# Side-chain swaps in a minibinder for a LigA-related protein

Target, a DNA ligase LigA-related protein from Eubacterium: MTVAEKIKQRRLQMIVHSAIYYILNDNIISDAQWSQWANELKVLQENYPETAAEVEYAEYFKDWDASTGFNLPINDEWALRKAEQLMKWRERSTSKRND

Starting binder, 72 residues: SEARRQRERFLRYREQLQAMVARAEAEGKSDEELGRLFAAFMKEVAREDGDAEILALLAHVFENLLKERRRQ

In silico complex, binder last:
Amino acid sequence: MTVAEKIKQRRLQMIVHSAIYYILNDNIISDAQWSQWANELKVLQENYPETAAEVEYAEYFKDWDASTGFNLPINDEWALRKAEQLMKWRERSTSKRND
Amino acid sequence: SEARRQRERFLRYREQLQAMVARAEAEGKSDEELGRLFAAFMKEVAREDGDAEILALLAHVFENLLKERRRQ
């Protein structure tokens, strides 16, 4: 996975899981896991600033301090759809579907 | 910070909205009645705060609460 691909992955993770937390009032990952991914993203962006500027959502992450996802674009249609998709997958994974 | 205060205000409004929906459900209100309660709630939030980002997020919270209600 390239640095650019990793930055994109972590940005999408921060946005989608923040949408789950703030809008769906739920969570799939723990606060600790979210914070770990947020810090990894912060370090990647600090170490590769030119690459970070070229990856999607750069404007939202330019001055982002990794403390919260509240001000990320968590109400974008794709983010909400992805959040709902992940919630449905969790429901299928936790149901007795295989029982 | 300003972002932290904005987040705190949103969370307080979200709690109020969730309580309003829960109360309406306990009283057996229709979706139409709930929609009127939501419109009144949003009007009051707009008057008190007026933050467009908070208002937009609260609308999405309400939409999700309606989806959950329909699945029950």

The binder's helix 1 lies against the target's Tyr21, Tyr22, Asn25, Phe70 and Asn71. Helix 3 meets the target's Ile23, Leu24, Phe70, Ile74, Asn75, Leu80 and Glu84. Every structure and change in binding here comes from computation, not measurement. All swaps are in the binder, and each mutant is compared with the current lead, initially the starting design.

## Mutant 1

Problem: Binder Arg14 hydrogen-bonds to the backbone of target Tyr21 and Tyr22 and touches Asn25. On helix 3, His60 contacts target Ile23, Asn75 and Leu80, and Asn64 meets target Leu24. Is R14K+H60Y+N64R harmful or helpful?

Solution: Very harmful, apparently: no reliable complex is predicted. Lysine offers fewer hydrogen-bonding options than arginine, but the three swaps cannot be judged separately.

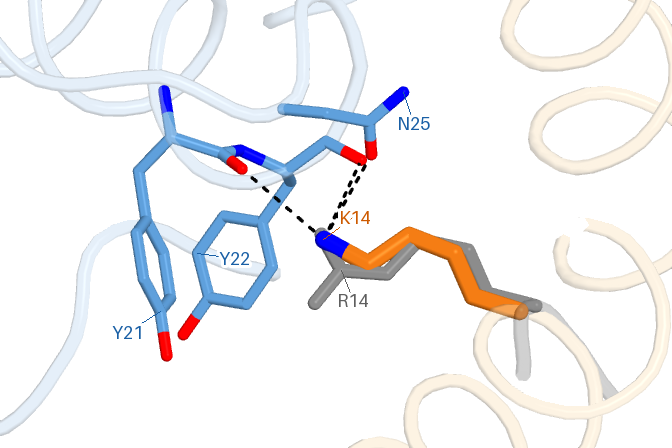
R14K near target Tyr21, Tyr22 and Asn25, with the old side chain gray, the new one orange and target residues blue. Dashes in these pictures mark polar contacts in a single prediction; only those that persist from model to model count as bonds in the text.

## Mutant 2

Problem: Val61, on helix 3, rests against target Ile23. Is binding preserved in V61F?

Solution: No, predicted binding is reduced. Phe61 meets target Asn25 instead, and binder His60 loses target Leu80. The ring may be too bulky for valine's place.

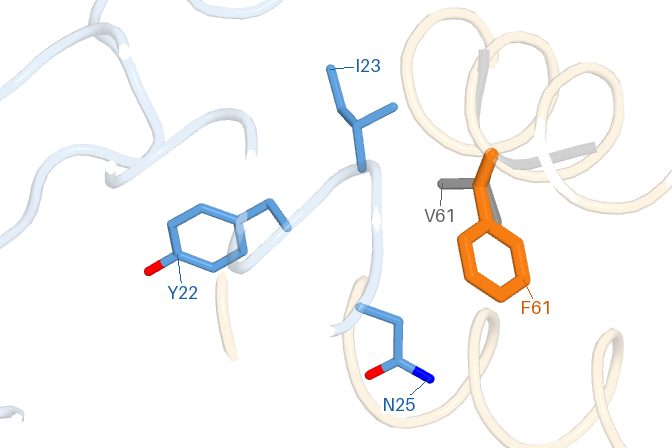
V61F beside target Tyr22, Ile23 and Asn25.

## Mutant 3

Problem: Binder Leu11 touches target Tyr22, Arg14 bonds to the nearby backbone, and Leu57 sits among target Ile23, Phe70, Ile74 and Asn75. Is L11W+R14F+L57I predicted to improve on the current lead?

Solution: No, it is a long step backward, with no trustworthy binding mode. Phenylalanine cannot make arginine's hydrogen bonds, though the other swaps may also matter.

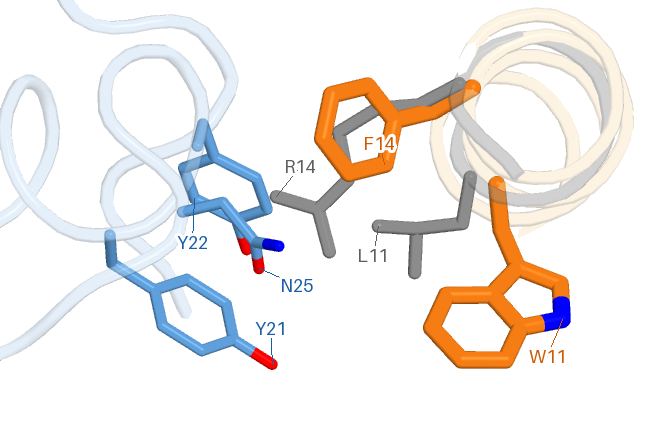
R14F and L11W, overlaid on the lead's pose, near target Tyr21, Tyr22 and Asn25.

## Mutant 4

Problem: Lys67, on helix 3, forms a salt bridge with target Glu84. Before K67Q goes on the order sheet, does it hurt binding?

Solution: Yes, predicted binding suffers. Gln67 only grazes Glu84, presumably because a neutral amide lacks lysine's attraction to the carboxylate.

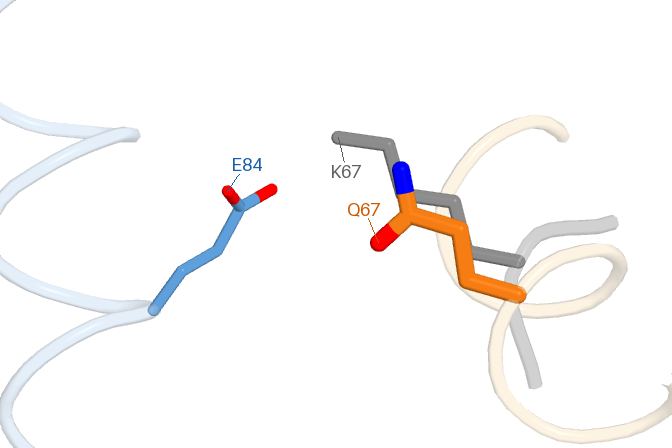
K67Q beside target Glu84.

## Mutant 5

Problem: Arg7, on helix 1, hydrogen-bonds to target Tyr22 and lies against that ring and Phe70. Does R7P help or hurt?

Solution: It hurts, in the prediction. Pro7 keeps only the Phe70 contact, and binder Gln6 loses its bond to target Asn71. Proline has no hydrogen-bond donor and may also distort the helix.

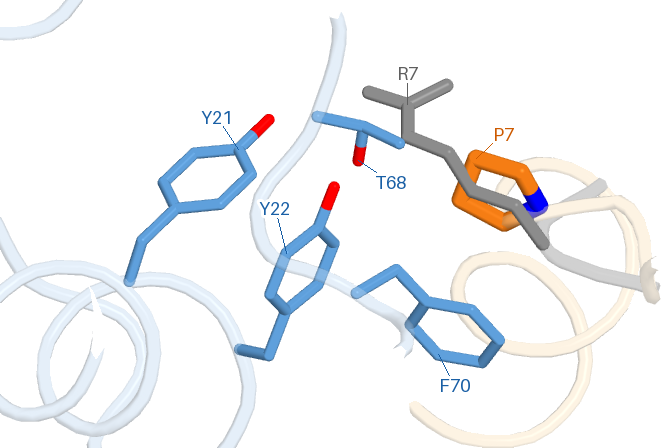
R7P with target Tyr21, Tyr22, Thr68 and Phe70.

## Mutant 6

Problem: Binder Arg14 donates hydrogen bonds to the backbone of target Tyr21 and Tyr22. Is R14Y alone harmful or helpful?

Solution: Severely harmful, apparently, since the model finds no convincing complex. A single hydroxyl on a rigid ring probably cannot replace a guanidinium group reaching two backbone carbonyls.

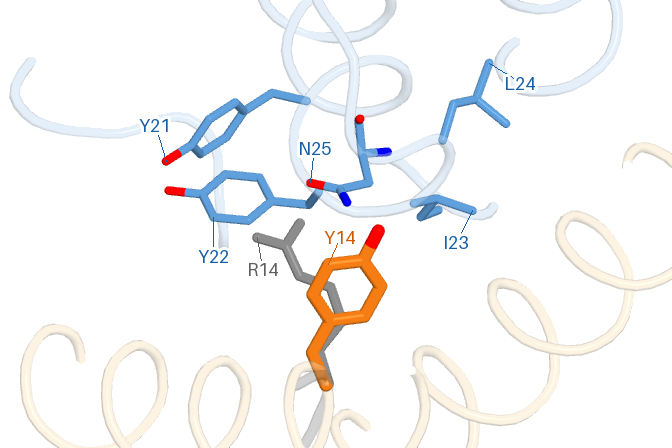
R14Y, overlaid on the lead's pose, beside target Tyr21 through Asn25.

## Mutant 7

Problem: Besides bonding to backbone, binder Arg14 leans against target Asn25. Is binding preserved with the helix-friendly leucine of R14L?

Solution: No, predicted binding falls sharply and the placement becomes uncertain. Suiting the helix seems insufficient when the side chain offers nothing to the target's polar groups.

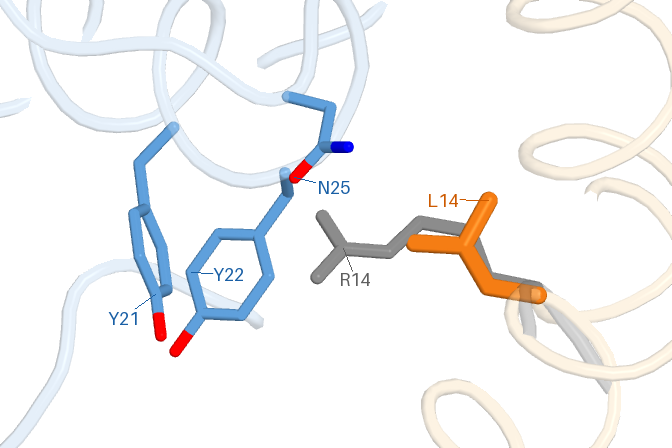
R14L, overlaid on the lead's pose, near target Tyr21, Tyr22 and Asn25.

## Mutant 8

Problem: Binder Gln6 touches target Phe70 and bonds to Asn71. Binder Leu57 fills the patch around target Ile23 and Ile74, and Asn64 meets target Leu24. Is Q6R+L57Q+N64R predicted to be an improvement?

Solution: No, it is far worse, with no dependable pose. A polar glutamine in that largely hydrophobic patch is a plausible cause, but it is not isolated.

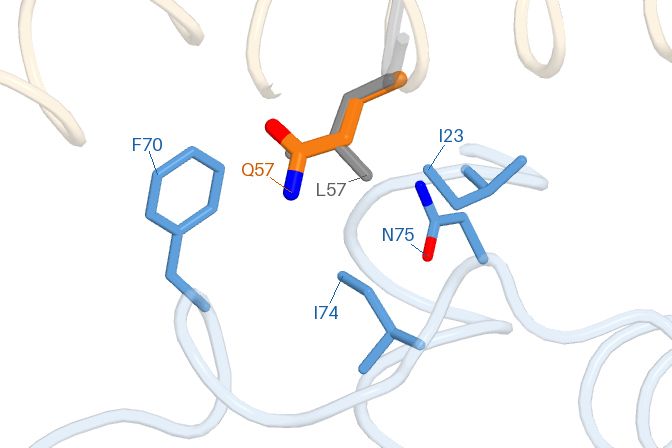
L57Q among target Ile23, Phe70, Ile74 and Asn75.

## Mutant 9

Problem: Phe10, on helix 1, contacts target Tyr22 and Phe70. On helix 3, Asn64 touches target Leu24, which Glu68 just brushes. Does F10L+N64Q+E68R hurt binding?

Solution: Yes, predicted binding suffers badly, and no clear arrangement emerges. Losing the ring that spans two target aromatics could be responsible, as could either helix 3 swap.

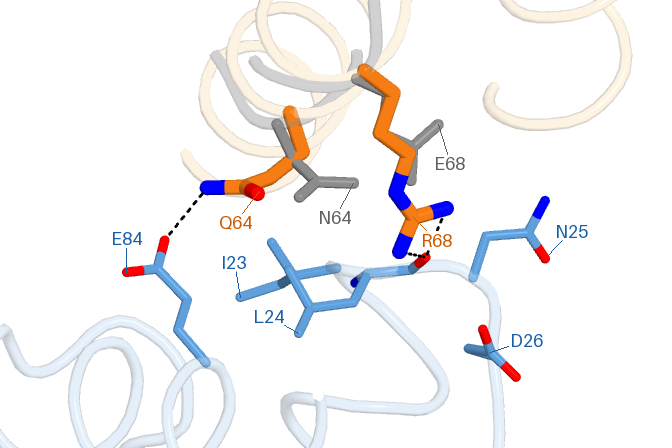
N64Q and E68R near target Ile23, Leu24, Asn25, Asp26 and Glu84.

## Mutant 10

Problem: Binder Arg14 reaches target Asn25 and the backbone of Tyr21 and Tyr22. Does the branched side chain of R14I help or hurt?

Solution: It hurts greatly in the prediction, leaving the docking unresolved. Tyrosine, leucine and isoleucine differ in shape yet fare alike, which points to arginine's reach and hydrogen bonds.

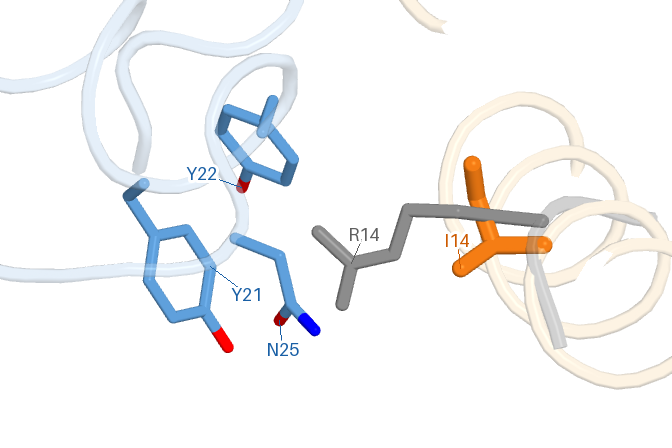
R14I, overlaid on the lead's pose, near target Tyr21, Tyr22 and Asn25.

## Mutant 11

Problem: Binder Arg14 holds the target backbone, while on helix 3 Glu53 skims target Asn71 and Ala56 skims target Asn75. Is R14E+E53A+A56P harmful or helpful?

Solution: Very harmful, apparently, with no credible complex predicted. A carboxylate cannot donate bonds to carbonyls, and proline may kink helix 3. Either could be enough.

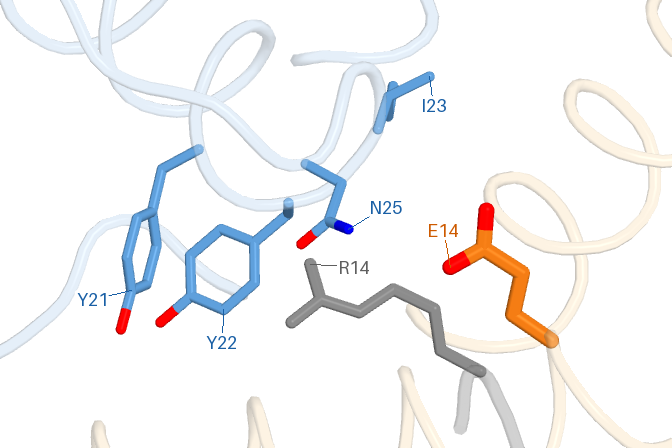
R14E near target Tyr21, Tyr22, Ile23 and Asn25.

## Mutant 12

Problem: Binder Leu11 lies against target Tyr22, Gln18 scarcely reaches target Asn25, and Arg71 has no lasting target contact. Is binding preserved in L11E+Q18K+R71E?

Solution: No, predicted binding is greatly reduced, and the binder cannot be placed reliably. Replacing a hydrophobic contact with a charge makes L11E the natural suspect, though it is never tested alone.

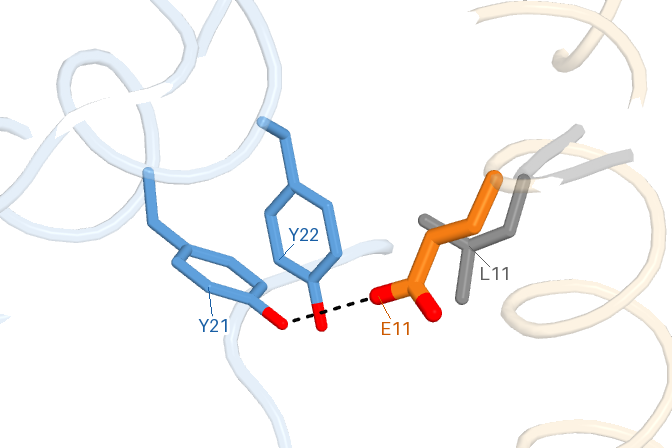
L11E beside target Tyr21 and Tyr22.

## Mutant 13

Problem: Glu53, on helix 3, makes only glancing contact with target Asn71. Is E53R predicted to improve on the current lead?

Solution: Yes, by a wide margin, and it becomes the current lead. Arg53 hydrogen-bonds to the backbone of target Phe70 and Leu72 and rests against Phe70 and Asn71, although binder Gln6 loses its Asn71 bond. This target loop probably exposes carbonyls that arginine can satisfy and glutamate cannot.

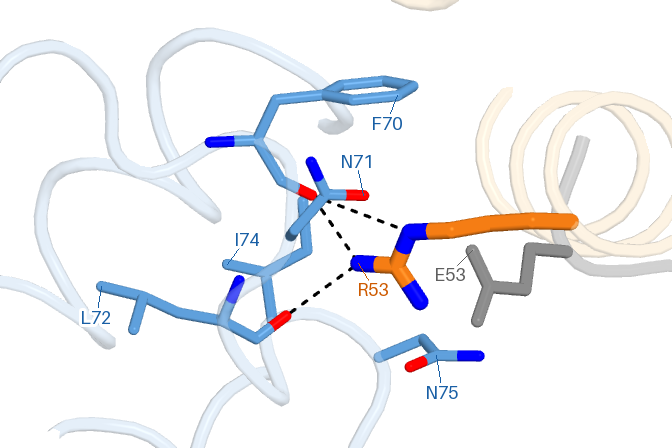
E53R with target Phe70, Asn71, Leu72, Ile74 and Asn75.

## Mutant 14

Problem: Binder Phe10 spans target Tyr22 and Phe70. Before F10M is ordered, does it hurt binding?

Solution: Yes, predicted binding weakens. Met10 keeps Phe70 but loses Tyr22, and binder Gln18 loses contact with target Asn25. A flexible chain seems to cover the two rings less well than a flat aromatic face.

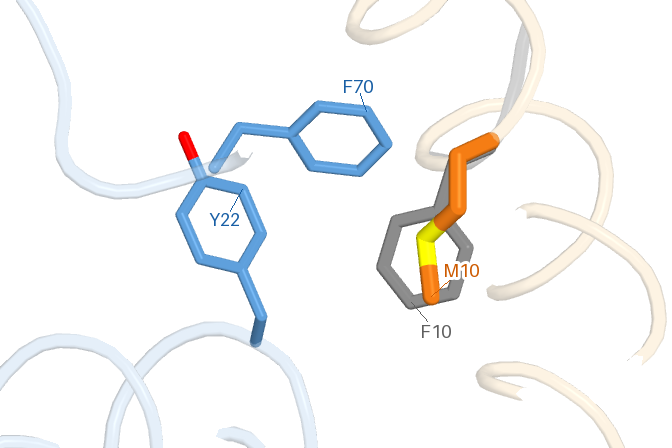
F10M beside target Tyr22 and Phe70.

## Mutant 15

Problem: Binder Arg14 and Arg53 each bond to target backbone, and Arg14 now also bonds to target Asn25. Binder Leu57 contacts target Phe70, Ile74 and Asn75. Does R14L+R53E+L57Q help or hurt?

Solution: It hurts heavily, and no firm pose is predicted. Both arginine anchors are gone, each of which matters in single swaps, so little can be learned about L57Q.

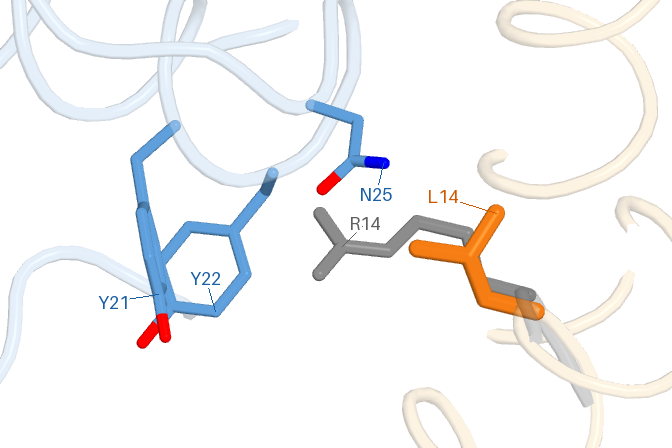
R14L, overlaid on the lead's pose, near target Tyr21, Tyr22 and Asn25.

## Mutant 16

Problem: Ala40, on helix 2, has no regular target contact. On helix 3, Ala56 grazes target Asn75, and Leu57 meets target Phe70, Ile74 and Asn75. Is A40P+A56E+L57I harmful or helpful?

Solution: Helpful, apparently, by prediction, and all three swaps join Arg53 in the current lead. Glu56 hydrogen-bonds to target Asn75, Ile57 adds target Ile23 to leucine's contacts, and Pro40 stays off the interface. Binder Gln6, Arg7 and Arg53 gain bonds to target Asn71, Tyr21 and Asn75 respectively, while Arg7 loses target Phe70 and Gln18 loses target Asn25. Closer packing and added hydrogen bonds may explain the gain, but this mutant cannot divide the credit.

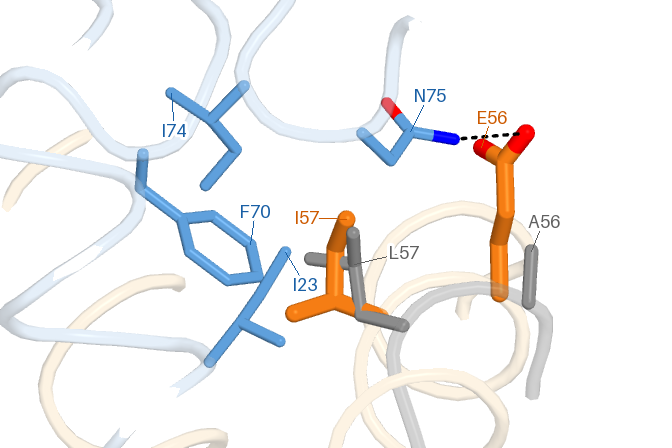
L57I and A56E with target Ile23, Phe70, Ile74 and Asn75.

## Mutant 17

Problem: Binder Ala3 brushes target Thr68, and Phe10 spans target Tyr22 and Phe70. Binder Arg53 bonds to target Asn75 and the backbone of Phe70 and Leu72. Is binding preserved in A3H+F10H+R53W?

Solution: No, predicted binding drops steeply, without a well-defined complex. Tryptophan is unlikely to reproduce arginine's bonds, and histidine is smaller and more polar than phenylalanine. Their shares remain unknown.

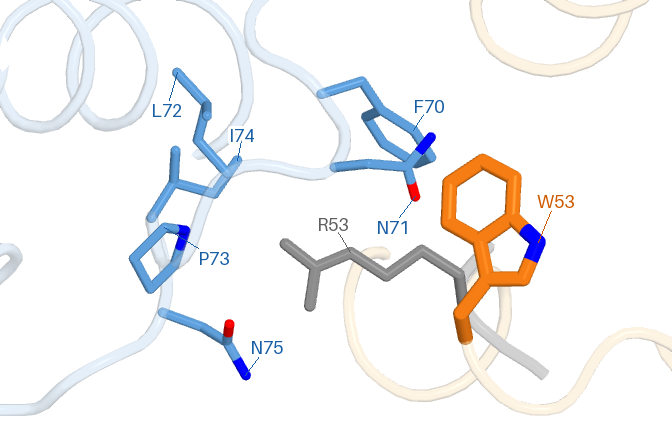
R53W, overlaid on the lead's pose, beside target Phe70 through Asn75.

## Mutant 18

Problem: On helix 1, Arg4 skims target Ser67, Gln6 contacts target Phe70 and Asn71, and Phe10 meets target Tyr22 and Phe70. Is R4L+Q6R+F10Y predicted to be an improvement?

Solution: No, it is a step backward. Leu4 settles against target Ser67 and Thr68, Arg6 keeps glutamine's contacts, and Tyr10 adds a bond to the target's Tyr22 backbone. Binder Val61 also gains target Ile23. However, binder Arg7 and His60 lose bonds to target Tyr21 and Asn75 respectively, and Arg14 no longer packs against target Asn25. These losses may outweigh the gains, but the contacts do not settle the cause.

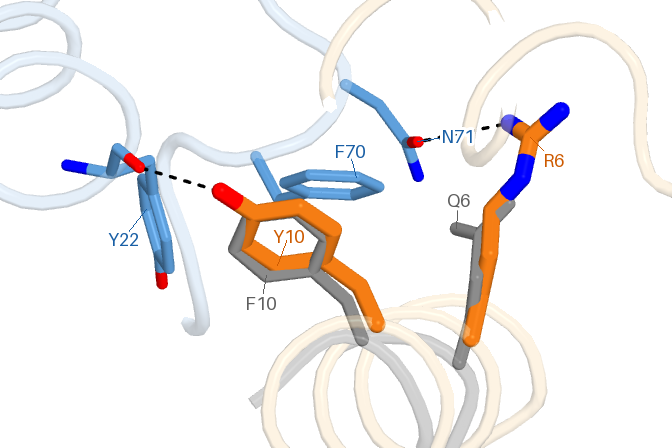
F10Y and Q6R near target Tyr22, Phe70 and Asn71.

## Mutant 19

Problem: Binder Ile57 contacts target Ile23, Phe70, Ile74 and Asn75. Does restoring leucine with I57L hurt binding?

Solution: Yes, predicted binding suffers. Leu57 misses Ile23, and binder Ile54 loses target Phe70, although Gln18 gains a bond to target Asn25 and Val61 picks up Ile23. Isoleucine's branching seems to fit better in this background, suggesting that L57I contributes to the gain in mutant 16.

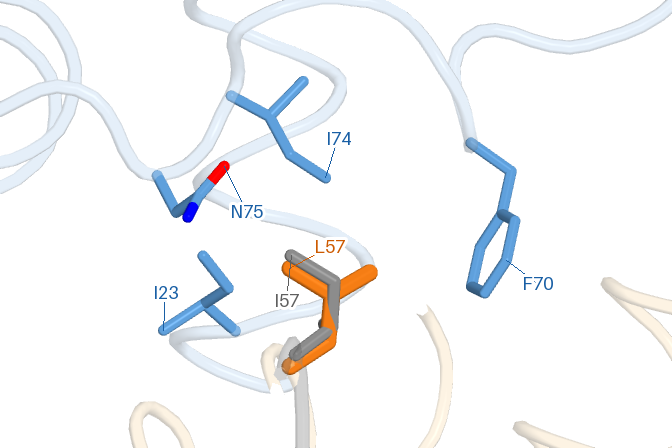
I57L among target Ile23, Phe70, Ile74 and Asn75.

## What the target wants

The best design is mutant 16, carrying A40P+E53R+A56E+L57I. It has a confidently modelled interface and is predicted to bind far better than the start.

Its sequence: SEARRQRERFLRYREQLQAMVARAEAEGKSDEELGRLFAPFMKEVAREDGDARILEILAHVFENLLKERRRQ

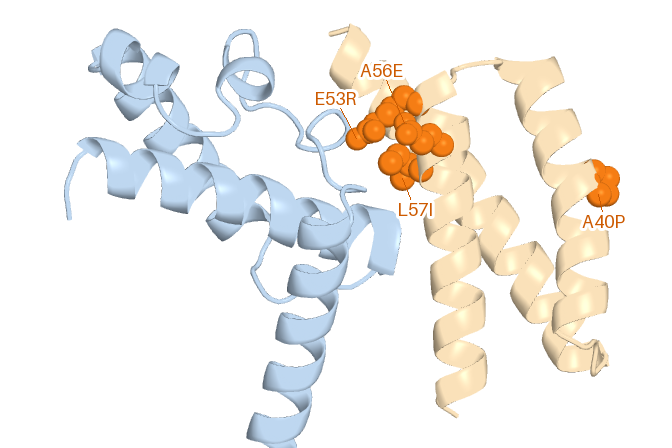
The whole final complex, with the target pale blue, the binder pale orange and side chains that differ from the start as orange spheres.

The predictions favor two arginines that hydrogen-bond to target backbone: binder Arg14 at Tyr21 and Tyr22, and binder Arg53 at Phe70 and Leu72. They also favor hydrophobic side chains of the right shape, with Phe10 across the target's Tyr22 and Phe70, Ile57 reaching its Ile23 and Ile74, and a compact Val61.

Around this core, they support keeping Arg7 against target Tyr22 and the positive charge of Lys67 opposite target Glu84. Binder Leu11 at target Tyr22, and Glu56 and His60 at target Asn75, also take part, though none is tested alone.

The predictions argue against replacing either backbone-binding arginine, putting proline at binder position 7, methionine at 10 or a bulky ring at 61, and neutralizing 67. Polar side chains at 11 and 57 also look risky, although that evidence comes only from combined swaps.